Designing a minibinder against a Luteibacter YraN family protein

The binder covers one face of a helix near the start of the target, a YraN family protein from Luteibacter, along with neighbouring loops and strands. This surface mixes arginines and acidic residues with nonpolar side chains. Every structure and outcome here comes from computation rather than measurement.

Target sequence: MHENIRSTLARRVIGDRYEDAARLYLEDHGLRFVRANFLCRFGEVDLVMLEREVLVFIEVRYRRSGSYGGALASVTKAKQQRLISTAHVWFAAHPWDAGRPCRFDVMAFEGDTVEWVRGAFDA

Starting binder: QSRRLSREEFKRAFDRAAREDKNVADFLSIAQGQDPNFLDKMFDRLLSLTGAEAEVDVEDFEAIIRELA

The predicted pose of the binder on its target:
């Protein structure tokens, strides 16, 4: 049976909606949208946004109500490295952003709440 | 022979599922509070990913509810 194909589609569609919700939340908090789902051979960044002059690379996570673990703990060191590598590709591809300060944020949705960790890890 | 849902049927089915499951309700509360077109966007995304023209497979809807619940 093809339950794995349907589950994969379901997770992608759900994930896309949480990414949209994260974007709108951050726009409501004063950030400007730059790009969704920036993909390169090293990884993917869910959202790229701008807070003043700072480029903000955002990982979006979601989980069912009652799950355990905080927003930061849910992003492994391997994922952090892939995000850092992807940001390097971003700057190479967008030269006029070179020299901007940047940071990495995590947004985690649980139930009907959101946790936003600014500067969740360092490059 | 799989059953299919129109856009409006999809939205009503989702709202009904939310009345019966807190996790589905929480998902809608986050999303609809930020974007009133949220369910339309979800429907359109399913059409795009499945290659469907106008209606989504009930089993794809049910898989989404299963993932959320």
């Amino acid at each position: 049976m093809h339950e794995n194909i349907r589950s994969t589609l379901a997770r992608r569609v759900i994930g896309d909606r949480y990414e949209d919700a994260a974007r709108l939340y951050l726009e409501d908090h004063g950030l400007r949208f730059v790009r969704a789902n920036f993909l390169c051979r090293f990884g993917e960044v869910d959202l790229v946004m701008l807070e003043r002059e700072v480029l903000v690379f955002i990982e979006v996570r979601y989980r069912r109500s009652g799950s355990y673990g905080g927003a930061l703990a849910s992003v492994t060191k391997a994922k952090q490295q892939r995000l850092i590598s992807t940001a390097h590709v971003w700057f190479a591809a967008h030269p006029w952003d070179a020299g901007r300060p940047c940071r990495f944020d995590v947004m985690a949705f649980e139930g009907d709440t959101v946790e936003w960790v600014r500067g969740a890890f360092d490059a | 022979q799989s059953r299919r849902l129109s856009r409006e049927e999809f939205k009503r089915a989702f709202d009904r599922a939310a009345r019966e499951d807190k996790n589905v309700a929480d998902f809608l509360s986050i999303a609809q509070g930020q974007d009133p077109n949220f369910l339309d966007k979800m429907f359109d995304r399913l059409l795009s990913l499945t290659g469907a023209e106008a209606e989504v497979d009930v089993e794809d809807f049910e898989a989404i509810i299963r993932e959320l619940a």

Each mutant is built on the best design so far, called the parent, and compared with it. Residues belong to the binder unless marked as the target's.

1. Problem: Would swapping the parent for the Phe38Pro mutant improve our hit? Solution: Yes, an improvement is predicted, and this becomes the parent. In helix 3, proline rests against target Arg17 as phenylalanine did. Leu28 and Ile30 gain contact with that arginine while Met42 loses it, and Phe27 reaches target Ile14. The smaller, rigid ring may let helix 2 settle closer.

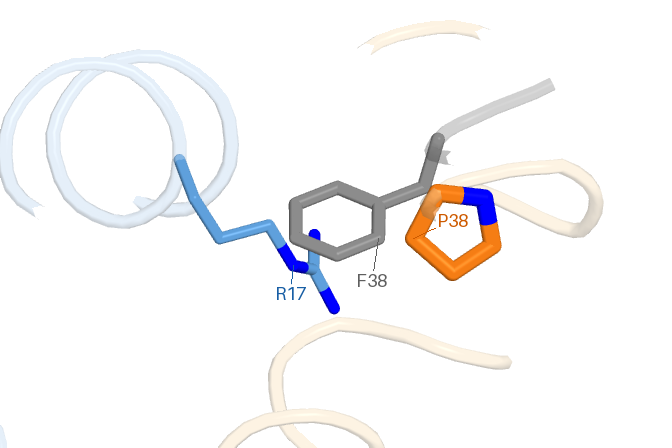
Phe38Pro beside target Arg17, with the old side chain gray, the new one orange and target residues blue. In every panel, a dashed line is a polar contact in that particular model; only those that persist from model to model count as bonds in the text.

2. Problem: The claim is that Asn23Trp/Asp26Asn binds better than the parent. Agree or disagree? Solution: Disagree; predicted binding is about equal, so the parent stays. In helix 2, Asn26 removes a negative charge near target Asp112 and hydrogen-bonds to the backbone of target Gly111, while Trp23 only grazes the surface. Leu28 and Ile30 lose contact with target Arg17, possibly cancelling any benefit.

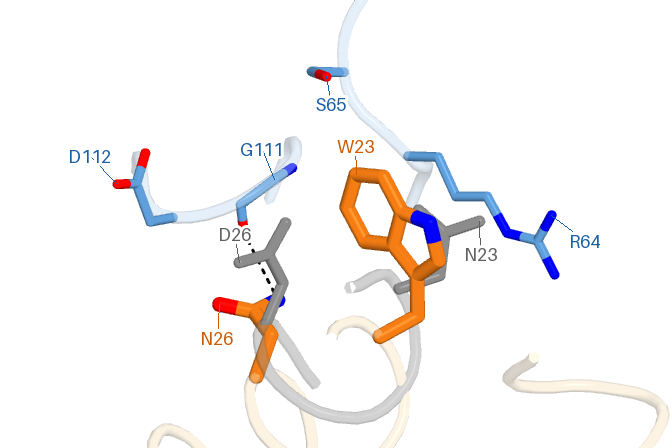
Asn23Trp/Asp26Asn with target Arg64, Ser65, Gly111 and Asp112.

3. Problem: Ile30Asp/Asp35His would impair recognition of the target. True? Solution: True, predicted recognition is severely impaired, and no reliable bound arrangement emerges. In the parent, Ile30 lies against target Arg17, Tyr18, Ala21 and Asp112, while loop residue Asp35 forms a salt bridge with target Arg17. Placing an acid beside target Asp112 could be costly, as could losing the bridge.

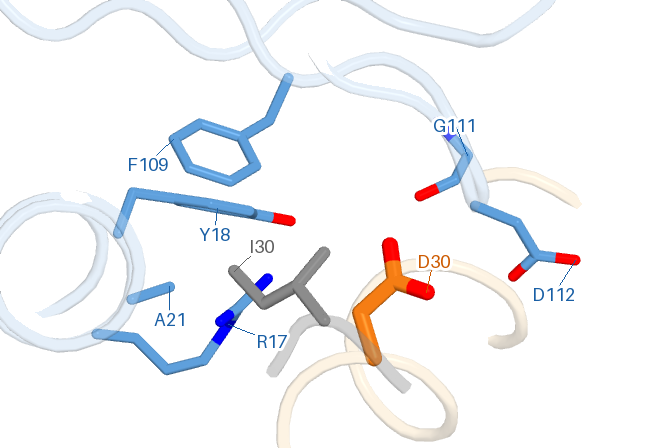
Ile30Asp among target Arg17, Tyr18, Ala21 and Asp112.

4. Problem: What is the effect of Ile64Arg on binding? Solution: Negative, and the predicted loss is large. Ile64, in helix 4, sits on a nonpolar patch of target Ala10, Val13 and Ile14. The mutant cannot be placed with confidence, plausibly because this patch offers no partner for a buried charge.

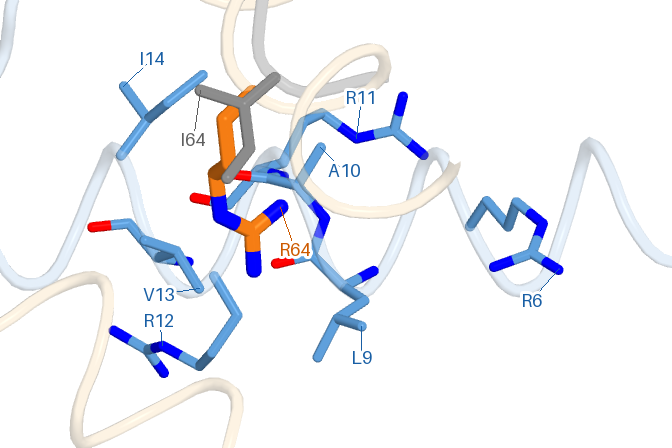
Ile64Arg laid onto the parent's pose, near target Ala10, Arg11, Val13 and Ile14.

5. Problem: Would replacing the parent with Ile64Lys improve our hit? Solution: No, a major setback is predicted. Lysine also leaves the binder without a convincing placement. Two different positive side chains now fail here, suggesting that the nonpolar patch, flanked by target arginines, rejects their charge or length.

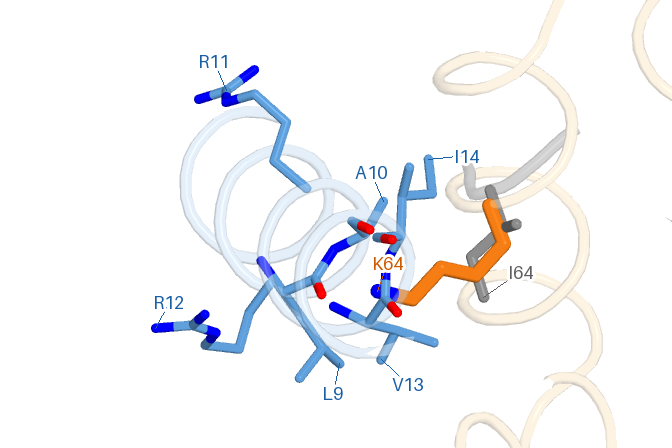
Ile64Lys laid onto the parent's pose, near target Ala10, Val13 and Ile14.

6. Problem: Ile30Ser/Asp60Glu is a better binder than the parent. Agree or disagree? Solution: Disagree; it is predicted to bind worse. Small, polar Ser30 only skims the area around target Tyr18 that isoleucine covered. In helix 4, Glu60 keeps aspartate's charge but loses its salt bridge to target Arg6 and its contact with target Leu9. Either mutation could be responsible.

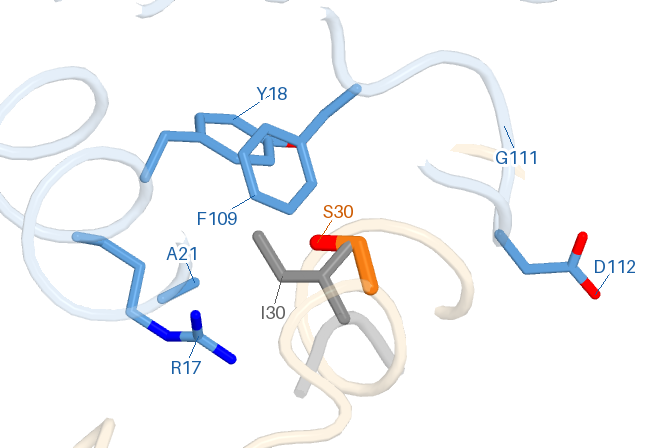
Ile30Ser with target Arg17, Tyr18, Phe109 and Asp112.

7. Problem: Asn23Trp alone would impair recognition. True? Solution: Not true; predicted recognition stays steady, and the parent is kept. Tryptophan leans on target loop residues Arg64 and Ser65, where asparagine hardly reached. However, Ile30 loses target Arg17 and Lys41 loses its salt bridge to target Asp20, so the new contact may be an even trade.

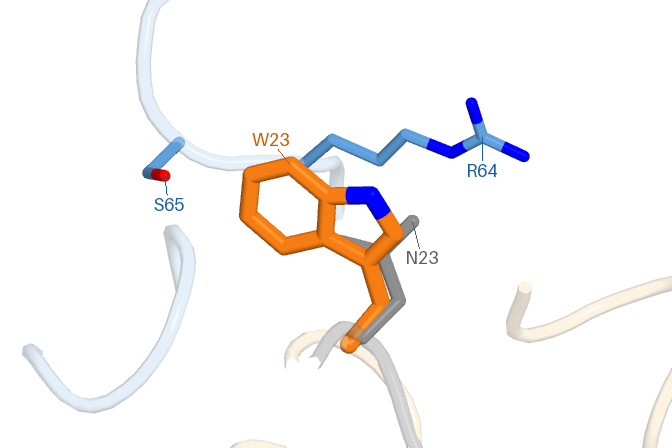
Asn23Trp beside target Arg64 and Ser65.

8. Problem: How does Phe27Met/Leu49Phe affect binding? Solution: Neutral is the prediction, so neither mutation is kept. In helix 2, Met27 holds target Arg17 and Tyr18 but loses target Ile14. In helix 3, Phe49 adds target Val13 to its existing partners, target Leu9 and Arg12. Both positions stay hydrophobic, which probably explains the tolerance.

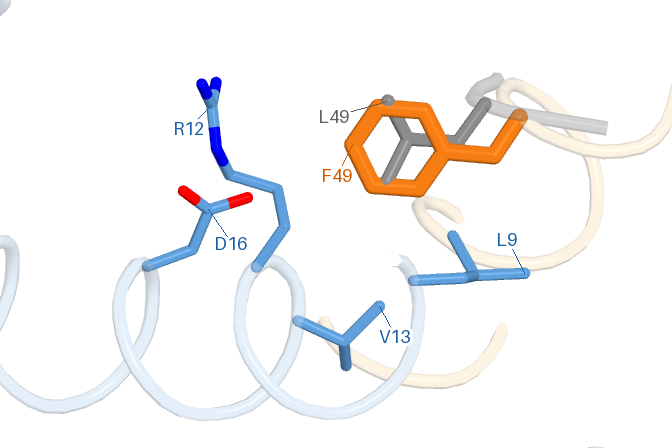
Leu49Phe with target Leu9, Arg12, Val13 and Asp16.

9. Problem: Would moving to Asp35Val/Glu59Arg/Ile64Thr improve our hit? Solution: No, it is a predicted lateral change, and the parent stays. Val35 gives up the salt bridge to target Arg17, Arg59 puts a like charge beside target Arg6, and Thr64 retains only target Ile14 from its patch. The contacts do not explain why this costs so little, but position 64 evidently accepts a small, uncharged residue in this combination.

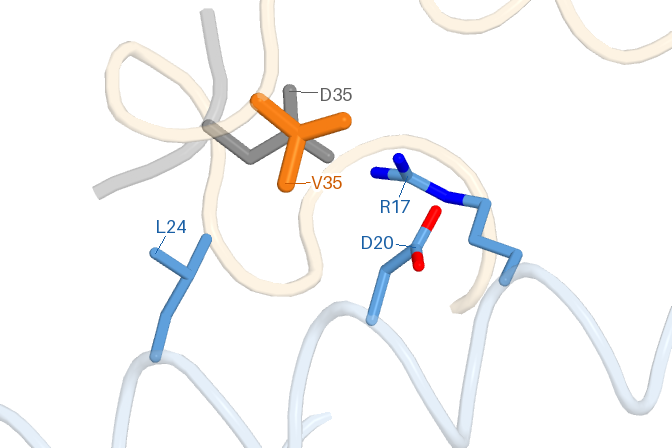
Asp35Val with target Arg17, Asp20 and Leu24.

10. Problem: Asp57Thr/Glu59Ser/Ala69Phe binds better than the parent. Agree or disagree? Solution: Disagree; predicted binding is far worse, with no dependable complex. Asp57 and Glu59, around the start of helix 4, both form salt bridges with target Arg6 in the parent. Removing them together is a plausible cause. A bulky replacement for Ala69, which makes a backbone hydrogen bond with target Arg64, may also contribute.

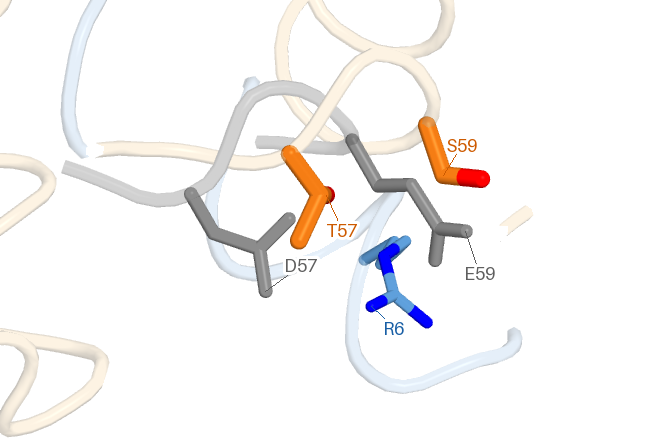
Asp57Thr/Glu59Ser beside target Arg6.

11. Problem: Asp26Asn/Ile64Leu would impair recognition. True? Solution: Not true; recognition is predicted to improve, and this becomes the parent. Asn26 stays against target Gly111 and Asp112 without the repelling charge, and Leu64 covers the same nonpolar patch as isoleucine. Lys41 and Met42 now meet target Arg17 in place of Leu28 and Ile30. Asp26Asn brings no gain in mutant 2, hinting that leucine's shape matters, but neither mutation is tested alone.

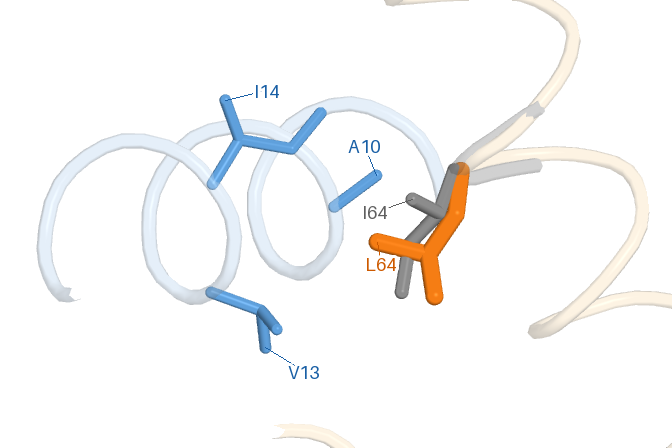
Ile64Leu with target Ala10, Val13 and Ile14.

12. Problem: What is the effect of Asp15Glu on binding? Solution: Neutral, as computed, so the parent stays. Neither acid makes lasting contact with the target from this position in helix 1, so the extra length probably matters little.

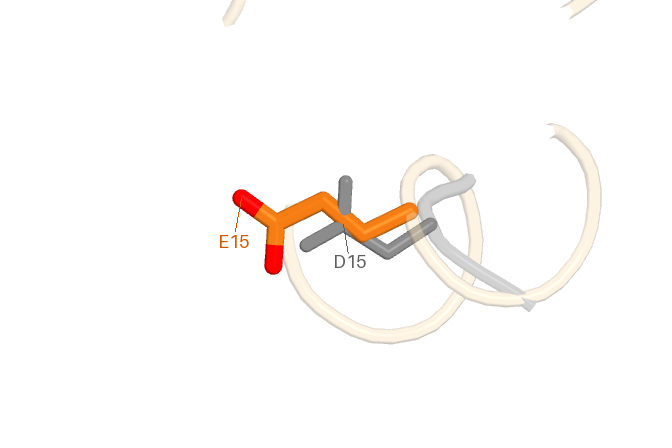
Asp15Glu, with no target residue close enough to be drawn.

13. Problem: Would trading the parent for Gln34Met/Asp60Pro improve our hit? Solution: No, a setback is predicted. In the loop, Met34 keeps target Leu24 and adds target Ala21. However, positions 57 and 60 both lose their salt bridges to target Arg6, and Arg66 loses its bridge to target Glu3. Proline lacks both a charge and a backbone hydrogen-bond donor, and may unsettle the start of helix 4.

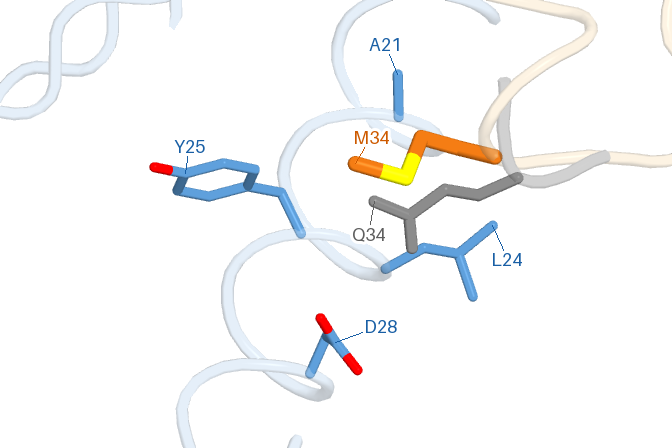
Gln34Met with target Ala21, Leu24, Tyr25 and Asp28.

14. Problem: Asp15Glu/Ala31Ile/Arg45Lys is a better binder than the parent. Agree or disagree? Solution: Agree, it is predicted to bind better and becomes the parent. In helix 2, Ile31 presses on target Arg17, which alanine scarcely reached, and Gln34 hydrogen-bonds to that arginine as Asp35 releases it. In helix 3, Lys45 keeps the salt bridge to target Asp16 and lies against target Arg12 without the earlier close approach of like charges. Asp15Glu is neutral alone, so the gain likely comes from one or both of the others.

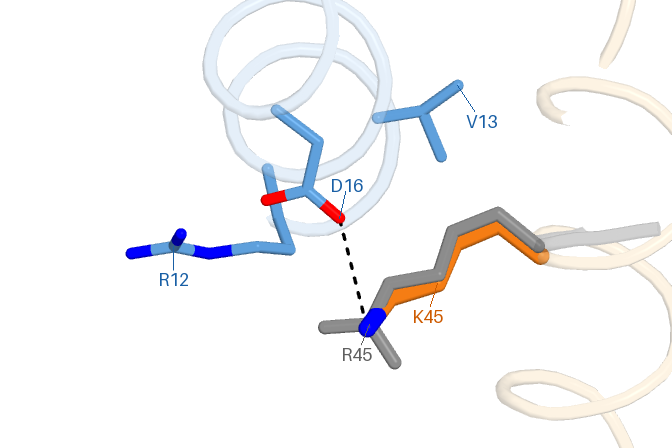
Arg45Lys with target Arg12, Val13 and Asp16.

15. Problem: Phe27Ala would impair recognition. True? Solution: True, predicted recognition is impaired. The phenylalanine ring spans target Ile14, Arg17 and Tyr18, whereas alanine merely brushes the tyrosine. Gln34 also loses its hydrogen bonds to target Arg17, and new contacts elsewhere do not appear to compensate. Given the tolerance of methionine in mutant 8, this position seems to need hydrophobic bulk.

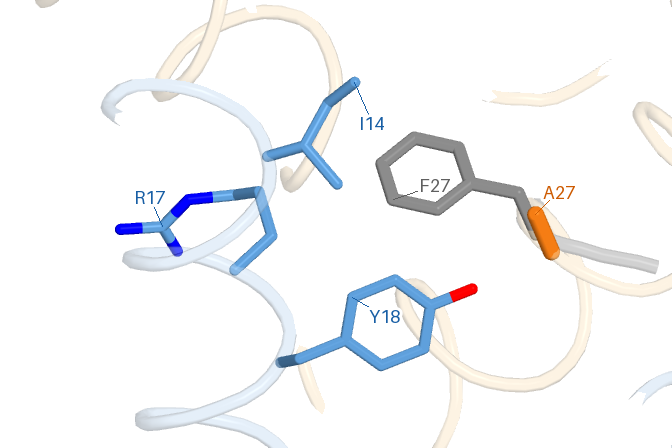
Phe27Ala with target Ile14, Arg17 and Tyr18.

16. Problem: What does Glu59Thr/Asp60Asn/Ala69Asp do to binding? Solution: The predicted effect is neutral, and the parent stays. The salt bridges to target Arg6 disappear, including that of Asp57, but Thr59 hydrogen-bonds to the arginine and may partly stand in for them. Asp69 preserves the backbone hydrogen bond with target Arg64.

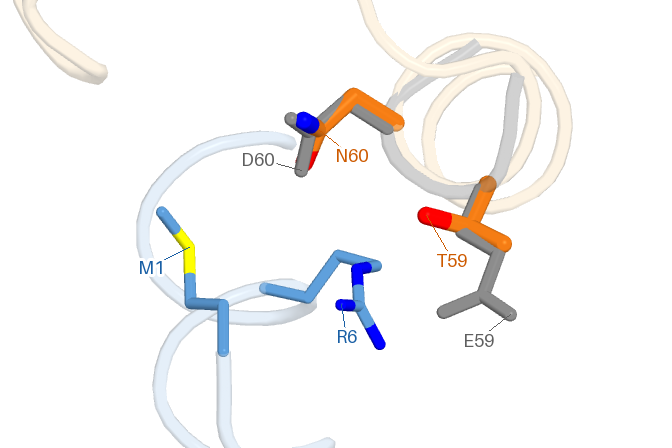
Glu59Thr/Asp60Asn with target Met1 and Arg6.

17. Problem: Would swapping the parent for Lys45His/Asp60Tyr/Leu68Tyr improve our hit? Solution: No, a large setback is predicted, and the binder finds no credible position. The mutations replace the salt-bridge partners of target Asp16 and Arg6, along with the helix 4 leucine that touches target Ile14. Lost charge pairing and crowding by the rings are both possible causes.

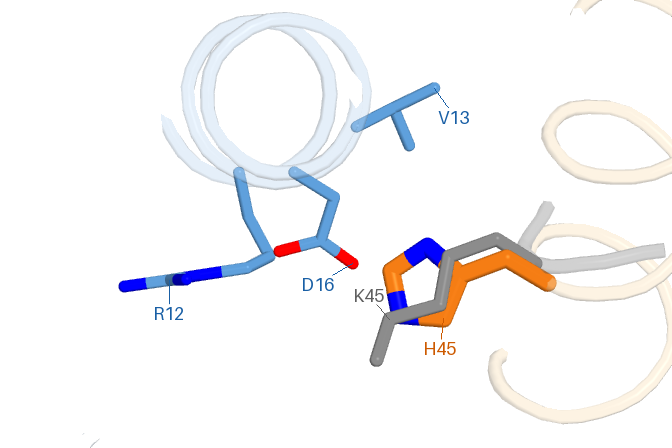
Lys45His laid onto the parent's pose, near target Arg12, Val13 and Asp16.

The best design is mutant 14, which carries Asp15Glu/Asp26Asn/Ala31Ile/Phe38Pro/Arg45Lys/Ile64Leu. Its interface is modelled with confidence, and it is predicted to bind far better than the starting binder.

Final binder: QSRRLSREEFKRAFERAAREDKNVANFLSIIQGQDPNPLDKMFDKLLSLTGAEAEVDVEDFEALIRELA

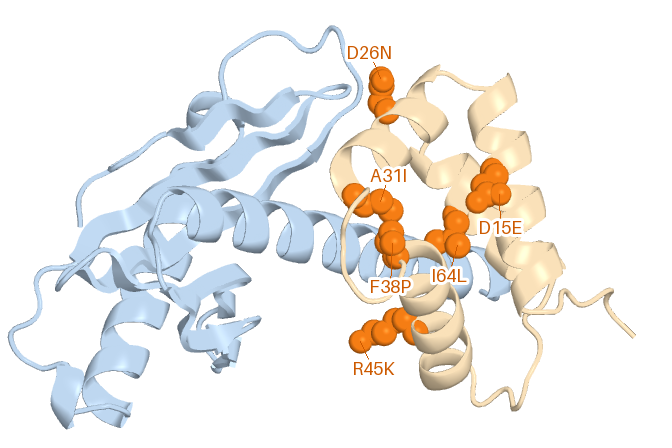
The final complex, with the target pale blue, the binder pale orange and side chains that differ from the start as orange spheres.

What does this target want from a binder? The predictions favor hydrophobic cover along its helix. Leu64, Leu68, Met42 and Leu46 cover the patch around target Val13 and Ile14, while Phe27, Ile30 and Ile31 gather around target Arg17 and Tyr18. Proline is favored at position 38, the only gain traced to a single mutation.

Around that core, the favored designs have neutral Asn26 beside target Asp112, Gln34 hydrogen-bonding to target Arg17, and Lys45 paired with target Asp16. Positions 57, 59 and 60 supply acidic or hydrogen-bonding partners for target Arg6, although no single salt bridge there appears essential.

The predictions argue against a long, positive side chain at position 64 and against shrinking position 27 to alanine. With less certainty, since these mutations come in combinations, they also disfavor small polar or acidic residues at 30, proline or tyrosine at 60, and removing the acids at 57 and 59 together.